# Fitting a helical minibinder to a PadR-like regulator

Aromatic rings, a proline-containing loop and positively charged side chains lie close together at this site on a PadR-like transcriptional regulator from Bacillota. The chemical problem for a binder was to cover the nonpolar surfaces while accommodating the charged and polar groups among them.

Target sequence: MDAQIKKGVIDMCILHIISKQDMYGYDVMKQMGALFPEVNDSTFYVILRRLNKEKLTEVYWGKDSNGPPRKYYHITEAGKNALVEDIDNWRKLIDIVSSIGI

Starting minibinder: SEEDEEIERVLKNENPDSVDDMLKRIGGESDDKQAVAMYAKELKYLQKKRKKGIKASPEERRILRLYIKFYKRVLAAKQ

In silico complex, binder last:
Amino acid sequence: MDAQIKKGVIDMCILHIISKQDMYGYDVMKQMGALFPEVNDSTFYVILRRLNKEKLTEVYWGKDSNGPPRKYYHITEAGKNALVEDIDNWRKLIDIVSSIGI
Amino acid sequence: SEEDEEIERVLKNENPDSVDDMLKRIGGESDDKQAVAMYAKELKYLQKKRKKGIKASPEERRILRLYIKFYKRVLAAKQ
């Protein structure tokens, strides 16, 4: 799968997974690694950080000071809007390609 | 501060232990291993930024402090 296409799809998949429930970063990397075994875990982590920098997610700690630190990701309203737009664009692309017999 | 100095030592360490080495040292619970794995990812990310001349943000430093404190606590408890 082309790196450019995978990049946009990976962003959409991560936002979709987080949109269903807040996610511990480790679990996001595990789920994404199962979907894209050829993609390095470090790539997923970099994307998680970028989505947060873009304010598409918020980060919080899910444990008290005595437990293992867990960084959870929560999708923001901006993230939900970006996800909807990404899905719409992806569907339009599929329709275009299908219209010429692919 | 002492925490700021420790963060700088950790970020300057260009030959940190591998994730596997860190996980072998702590043994124990799956949750502890997951958190140490996340610490390793955070640390490597920030070290790469440092090499590019990009400073860790205040929030990134705060997160790193939490991981360093946790890792030291788990190591101390093993001994």

The 79-residue binder met the target mainly through helices 3 and 4. Each candidate was made from, and compared with, the parent sequence, meaning the best design up to that point. All structures and outcomes were computed, and none was measured in a laboratory.

## Q34I/Y67L

Q34I/Y67L greatly reduced predicted binding. In the parent, Q34 on helix 3 lay against target Y24 and Y26, with a backbone hydrogen bond to the former, while Y67 on helix 4 covered target W61 and P69. The candidate could not be placed reliably, and neither mutation could be blamed alone.

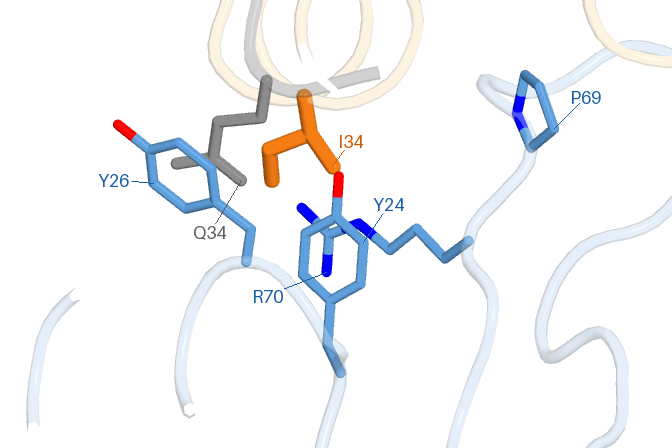
Q34I overlaid on the parent's pose near target Y24 and Y26, with the old side chain gray, the new one orange and target residues blue. These views use one predicted model apiece and draw its polar contacts as dashes; some don't hold up in repeat predictions, and the text doesn't count them.

## K41L/F70Y

K41L/F70Y improved predicted binding. On helix 3, leucine kept lysine's contacts with target M29 and Y45 and added target D41 and S42. On helix 4, tyrosine still lay against target P68 and P69 and also reached G67 in that loop. Broader packing at either position could explain the gain. Both mutations entered the parent sequence.

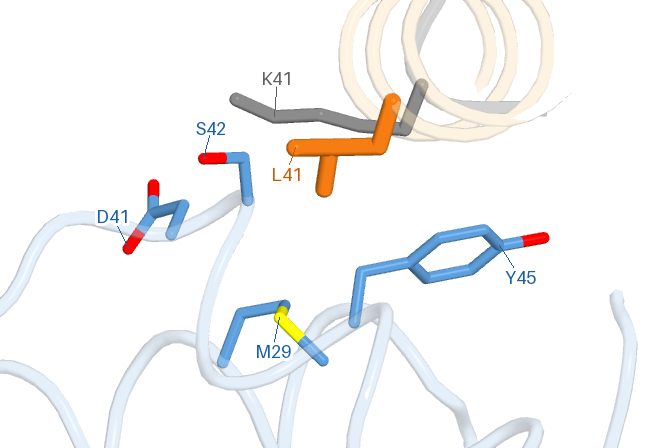
K41L beside target M29, D41, S42 and Y45.

## I63E

I63E outperformed the parent by a wide margin in silico. Isoleucine on helix 4 had touched only target W61. Glutamate preserved that contact and formed salt bridges with target R49 and K71, although binder M38 lost contact with target Y24. Glutamate probably suited this spot because its methylene groups can rest on a ring while its carboxylate meets nearby positive charges. I63E was carried forward.

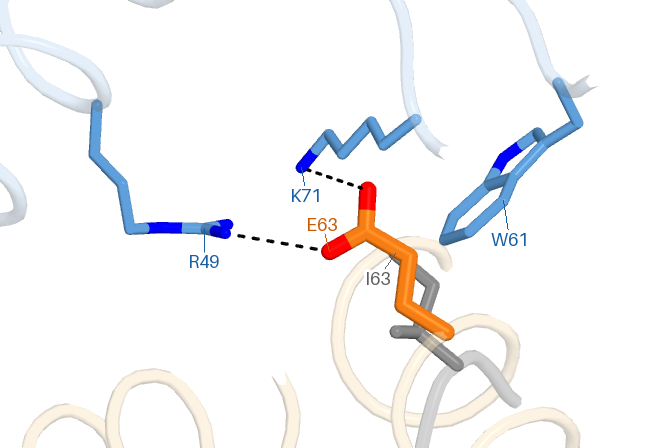
I63E among target R49, W61 and K71.

## Q34I/E63I

With Q34I/E63I, predicted binding fell sharply. The pair replaced the glutamine beside target Y24 and Y26 and removed the carboxylate that paired with target R49 and K71. No dependable pose emerged. Undoing the favorable glutamate probably contributed, though its share was not isolated.

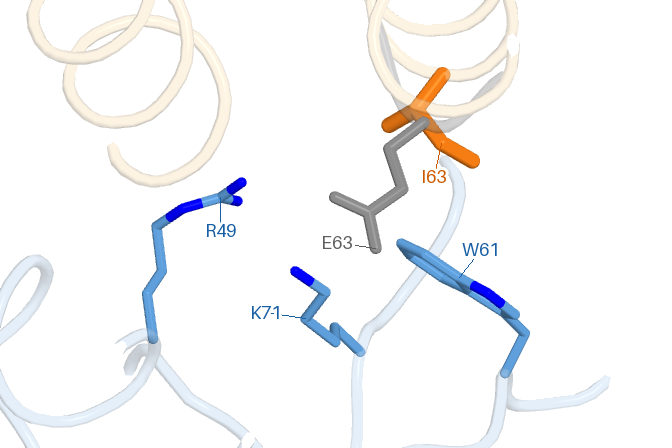
E63I with target R49, W61 and K71.

## Y45K/E63I

The Y45K/E63I candidate strongly underperformed in silico. Binder Y45, on helix 3, had rested against the target's own Y45, V46 and R49. The new complex was too uncertain to interpret, but adding a positive charge while removing a negative one plausibly made the surface facing target R49 less complementary.

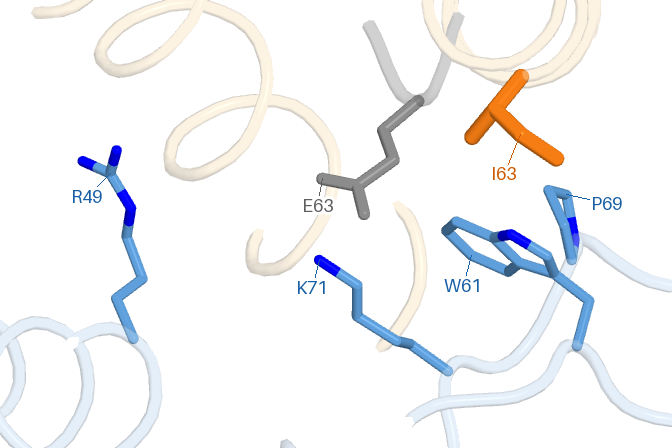
E63I near target R49, W61, P69 and K71.

## E60W/E63Y

Predicted binding was much reduced by E60W/E63Y. Both helix 4 glutamates had formed salt bridges with target R49, and E63 also with target K71. Tryptophan now lay against target R49, V59 and K71, and tyrosine against target V59, W61 and K71, while binder Y67 lost target W61. The added aromatic packing apparently could not replace charge pairing.

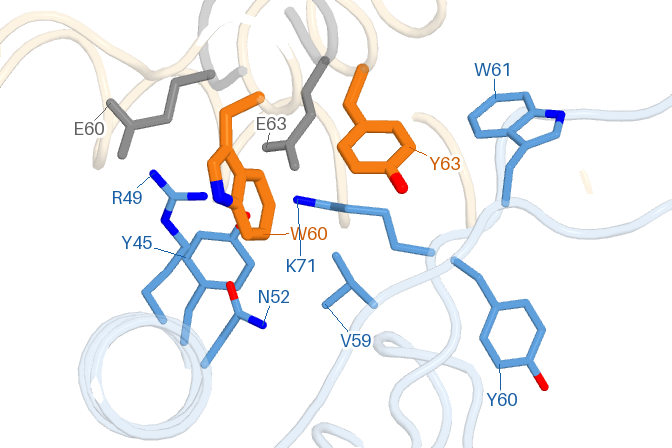
E60W and E63Y facing target R49, V59, W61 and K71.

## Y67I/R73L

Y67I/R73L left predicted binding essentially unchanged. On helix 4, isoleucine kept target W61 but lost P69, and leucine gave up arginine's hydrogen bond to the backbone of target N66. Binder M38 traded target M29 for Y24, and binder E63 lost its bridge to target R49. These particular contacts therefore seemed negotiable. The parent was retained.

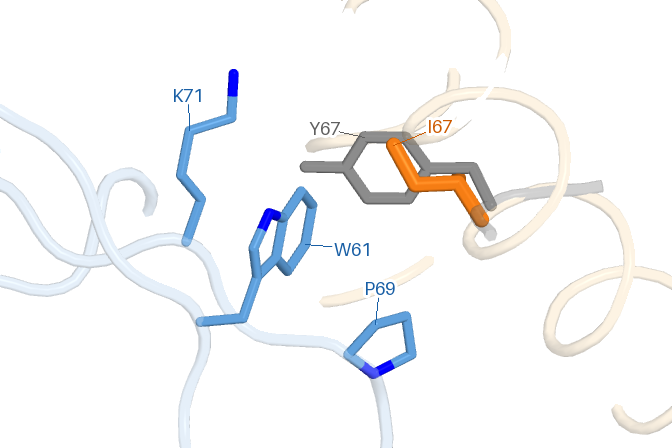
Y67I beside target W61, P69 and K71.

## E29L

E29L reduced predicted binding. This glutamate, in a binder loop, had hydrogen-bonded to target Y26, whereas leucine found no lasting partner. The bond from binder R73 to target N66 also disappeared. The result suggested that a polar contact outside the main helices was worth keeping.

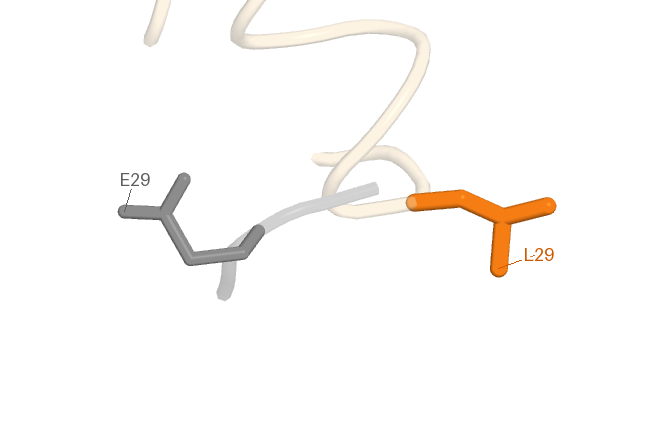
E29L, with the parent binder overlaid on the new pose and no target residue close enough to draw.

## Q34I/L41F

Q34I/L41F fell far short of the parent in silico. Isoleucine still touched target Y24 and Y26, and phenylalanine met the same target residues as leucine: M29, D41, S42 and Y45. Binder M38 lost target G25. Crowding along helix 3 was possible, but the contacts did little to explain so large a drop.

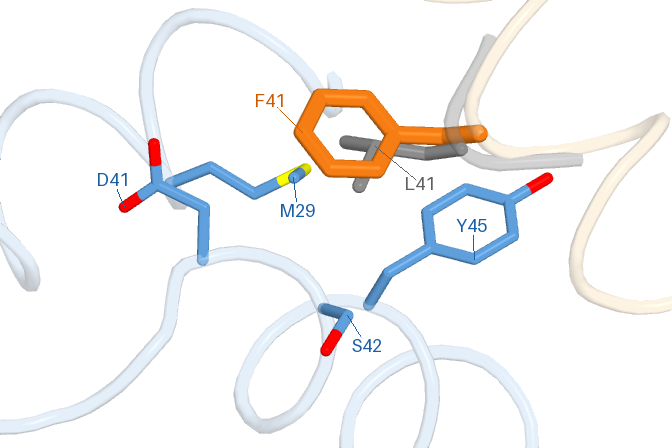
L41F against target M29, D41, S42 and Y45.

## Q34I/E42Q

Predicted binding declined with Q34I/E42Q. Position 34 kept its neighbors. Further along helix 3, Q42 retained the hydrogen bond to target Y45 but stopped packing against it, and the salt bridge to target R49 became a hydrogen bond. Binder L66 gained target P69, while binder M38 again lost target G25, hinting that the shared Q34I mutation disturbed nearby packing.

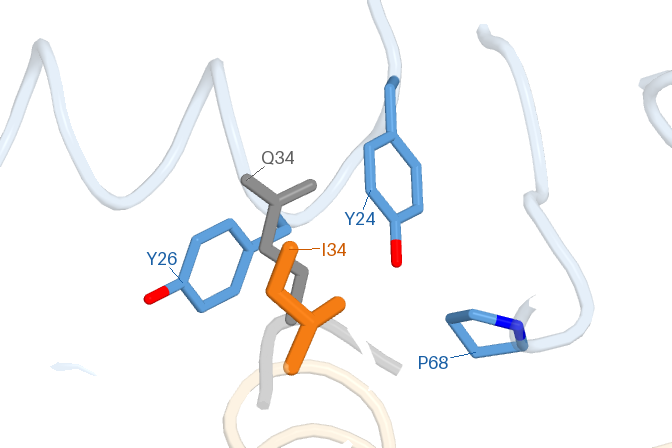
Q34I near target Y24, Y26 and P68.

## Q34F/Y67M

Q34F/Y67M markedly underperformed the parent in silico. Phenylalanine met target G25, Y26 and M29, leaving Y24, which binder D31 now touched. Methionine lost target W61 and P69 and only grazed target Y45. Binder E29 and A37 lost target Y26, and binder M38 lost target G25. Such scattered changes suggested that the whole binder had shifted.

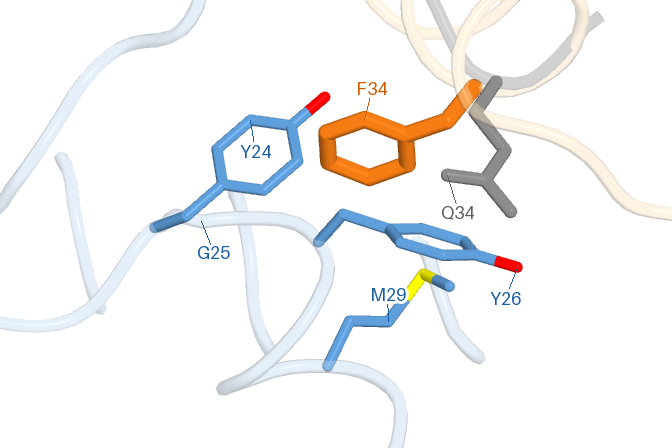
Q34F near target Y24, G25, Y26 and M29, with the parent binder overlaid on the new pose.

## L41A/E59L

A large reduction in predicted binding followed L41A/E59L. Binder L41 had covered target M29, D41, S42 and Y45, whereas E59 on helix 4 only brushed target W61. Shrinking the leucine seemed the likelier cause, but the mutations were not separated and the candidate's placement was unreliable.

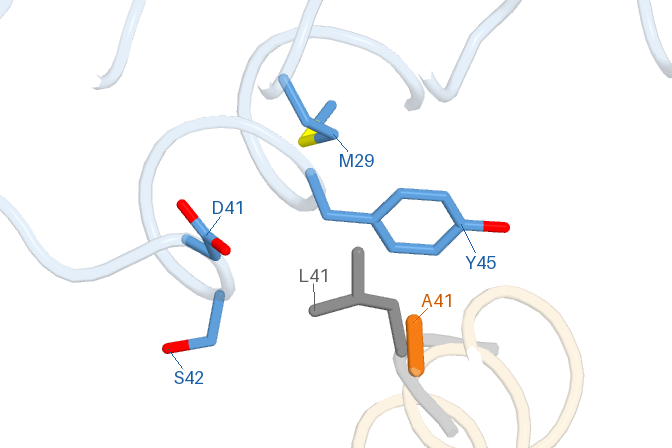
L41A overlaid on the parent's pose beside target M29, D41, S42 and Y45.

## L23Y/K78R

L23Y/K78R outperformed the parent in silico. Neither original residue had made a consistent contact with the target. The new tyrosine on helix 2 just reached target Y26, and the arginine on helix 4 remained without a partner, so the contacts offered little explanation. Both mutations joined the parent sequence.

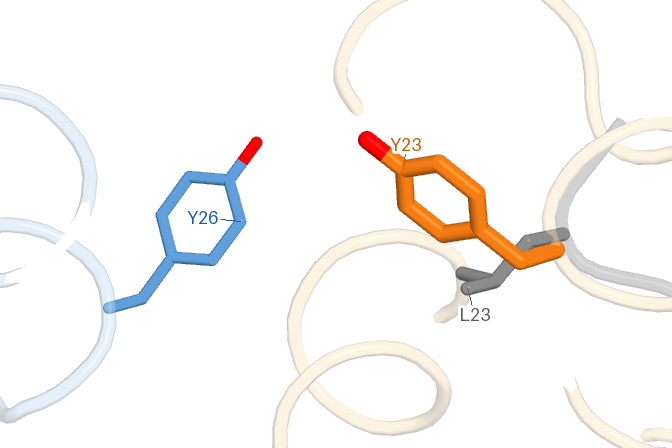
L23Y near target Y26.

## E63I/Y70F

Restoring the starting residues with E63I/Y70F reduced predicted binding. Isoleucine kept target W61 but lost the bridges to target R49 and K71, and phenylalanine lost target G67. Binder L66 and Y67 also let go of target W61, and binder R73 of target N66. A new hydrogen bond from binder Y23 to target Y26, and contact between binder A35 and target P68, apparently did not compensate.

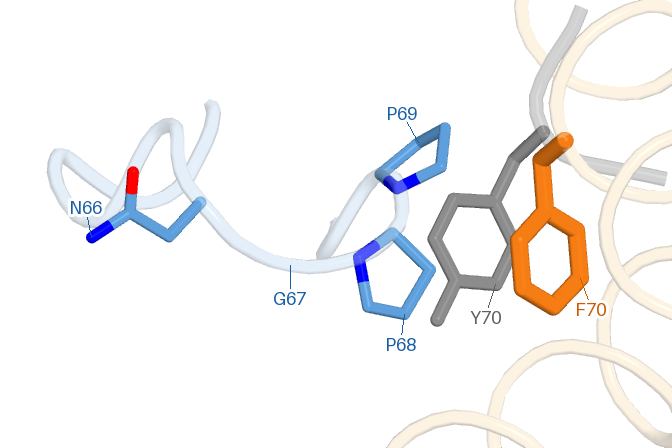
Y70F along target N66, G67, P68 and P69.

## D31E/R73M

D31E/R73M performed about as well as the parent in silico. On helix 3, glutamate preserved aspartate's contact with target P68 and its salt bridge to target R70. It also packed against that arginine but approached the like-charged target D64. Methionine lost the hydrogen bond to target N66, again suggesting that this bond was dispensable. Neither mutation was kept.

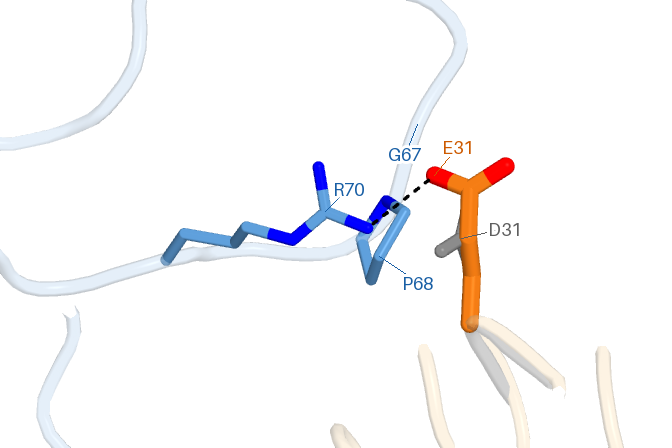
D31E beside target G67, P68 and R70.

## E42I

Predicted binding held steady with E42I. Glutamate's hydrogen bond to target Y45 and salt bridge to target R49 gave way to glancing contacts, and binder Y67 lost target W61. Binder E60 and E63 still paired with target R49, perhaps making another acid redundant. The parent kept E42.

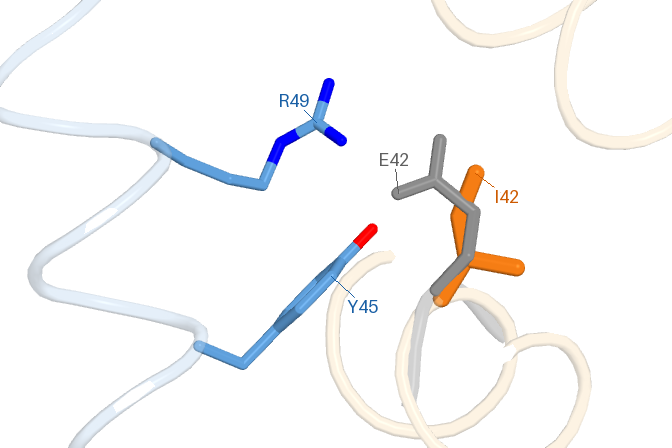
E42I facing target Y45 and R49.

## Q34V

On its own, Q34V reduced predicted binding. Valine still touched target Y24 and Y26, and binder A35 gained target P68. On helix 4, however, E60 stopped packing against target R49, and Y67 lost target W61 and P69. A nonpolar replacement for the flexible, polar glutamine may have altered how the binder sat, consistent with the isoleucine and phenylalanine candidates.

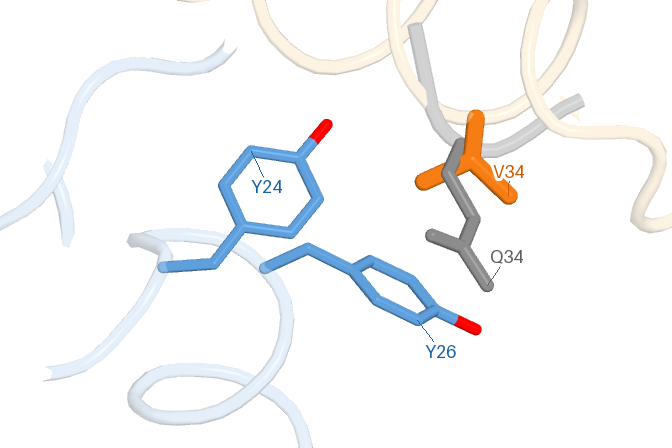
Q34V beside target Y24 and Y26.

## L41V

L41V made no appreciable difference to predicted binding. Valine reached target M29, D41 and Y45, as leucine did in this parent, and binder E42 gained packing against target Y45. A somewhat smaller aliphatic group seemed sufficient for this patch. Leucine stayed in the parent.

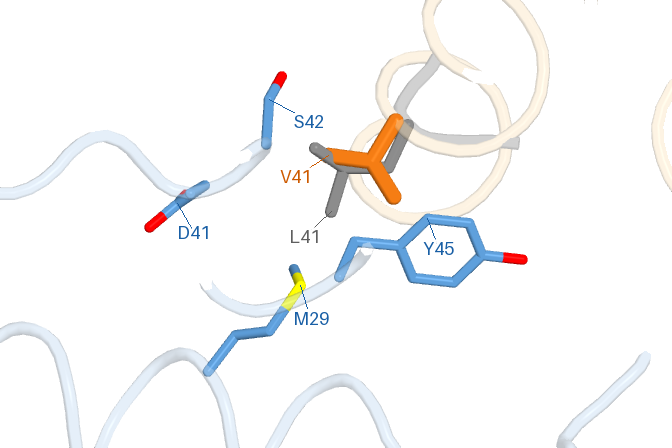
L41V with target M29, D41, S42 and Y45.

## L66F/Y67R

L66F/Y67R roughly matched the parent in silico. On helix 4, phenylalanine kept target W61 and added P69, while arginine kept target P69 but lost W61. Binder E42 gained packing against target Y45, and binder E60 lost packing against target R49. The new ring may have covered for the departed one. The pair was not adopted.

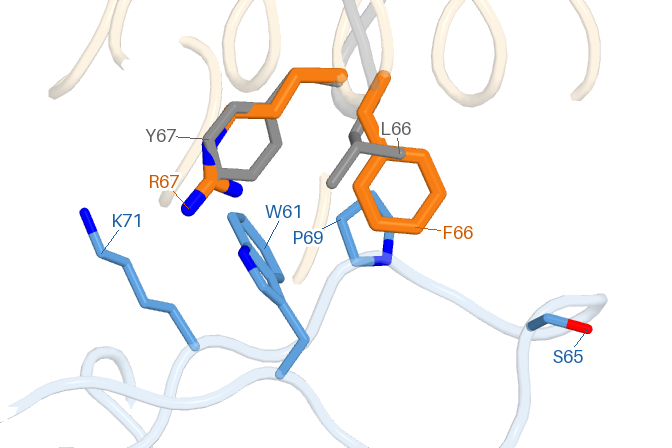
L66F and Y67R near target W61, S65, P69 and K71.

## The resulting design and what the target wanted

The best design combined L23Y/K41L/I63E/F70Y/K78R. It far outperformed the starting sequence in silico, and its interface was predicted with confidence.

Final sequence: SEEDEEIERVLKNENPDSVDDMYKRIGGESDDKQAVAMYALELKYLQKKRKKGIKASPEERRELRLYIKYYKRVLAARQ

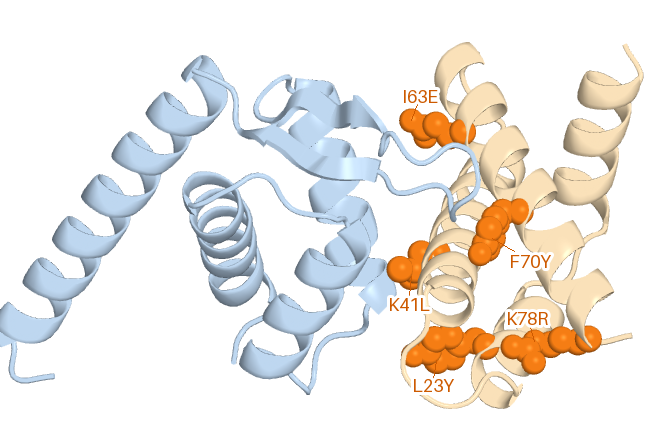
The whole final complex, with the target pale blue, the binder pale orange and side chains that differ from the start shown as orange spheres.

The predictions most clearly favored glutamate at binder position 63, where it rested on target W61 and paired with target R49 and K71, with binder E60 alongside. Around target Y26, they favored keeping the binder's polar E29 and Q34. Position 41 suited a medium-sized aliphatic residue, leucine or valine, against target M29 and Y45.

Binder M38 and Y45 supplied further packing on helix 3, an acid at position 31 met target R70, and binder L66, Y67 and Y70 covered target W61 and the proline loop. Their separate contributions were not isolated, nor were those of binder Y23 and R78. Positions 42, 66, 67 and 73 tolerated some substitutions.

The predictions argued against nonpolar replacements at binder positions 29 and 34, and against exchanging the acids at 60 and 63 for aromatic rings. Alanine or phenylalanine at 41 and lysine at 45 also looked unfavorable, although each appeared only with another mutation. Overall, the modelled site favored well-sized nonpolar packing combined with acidic partners for its positive charges.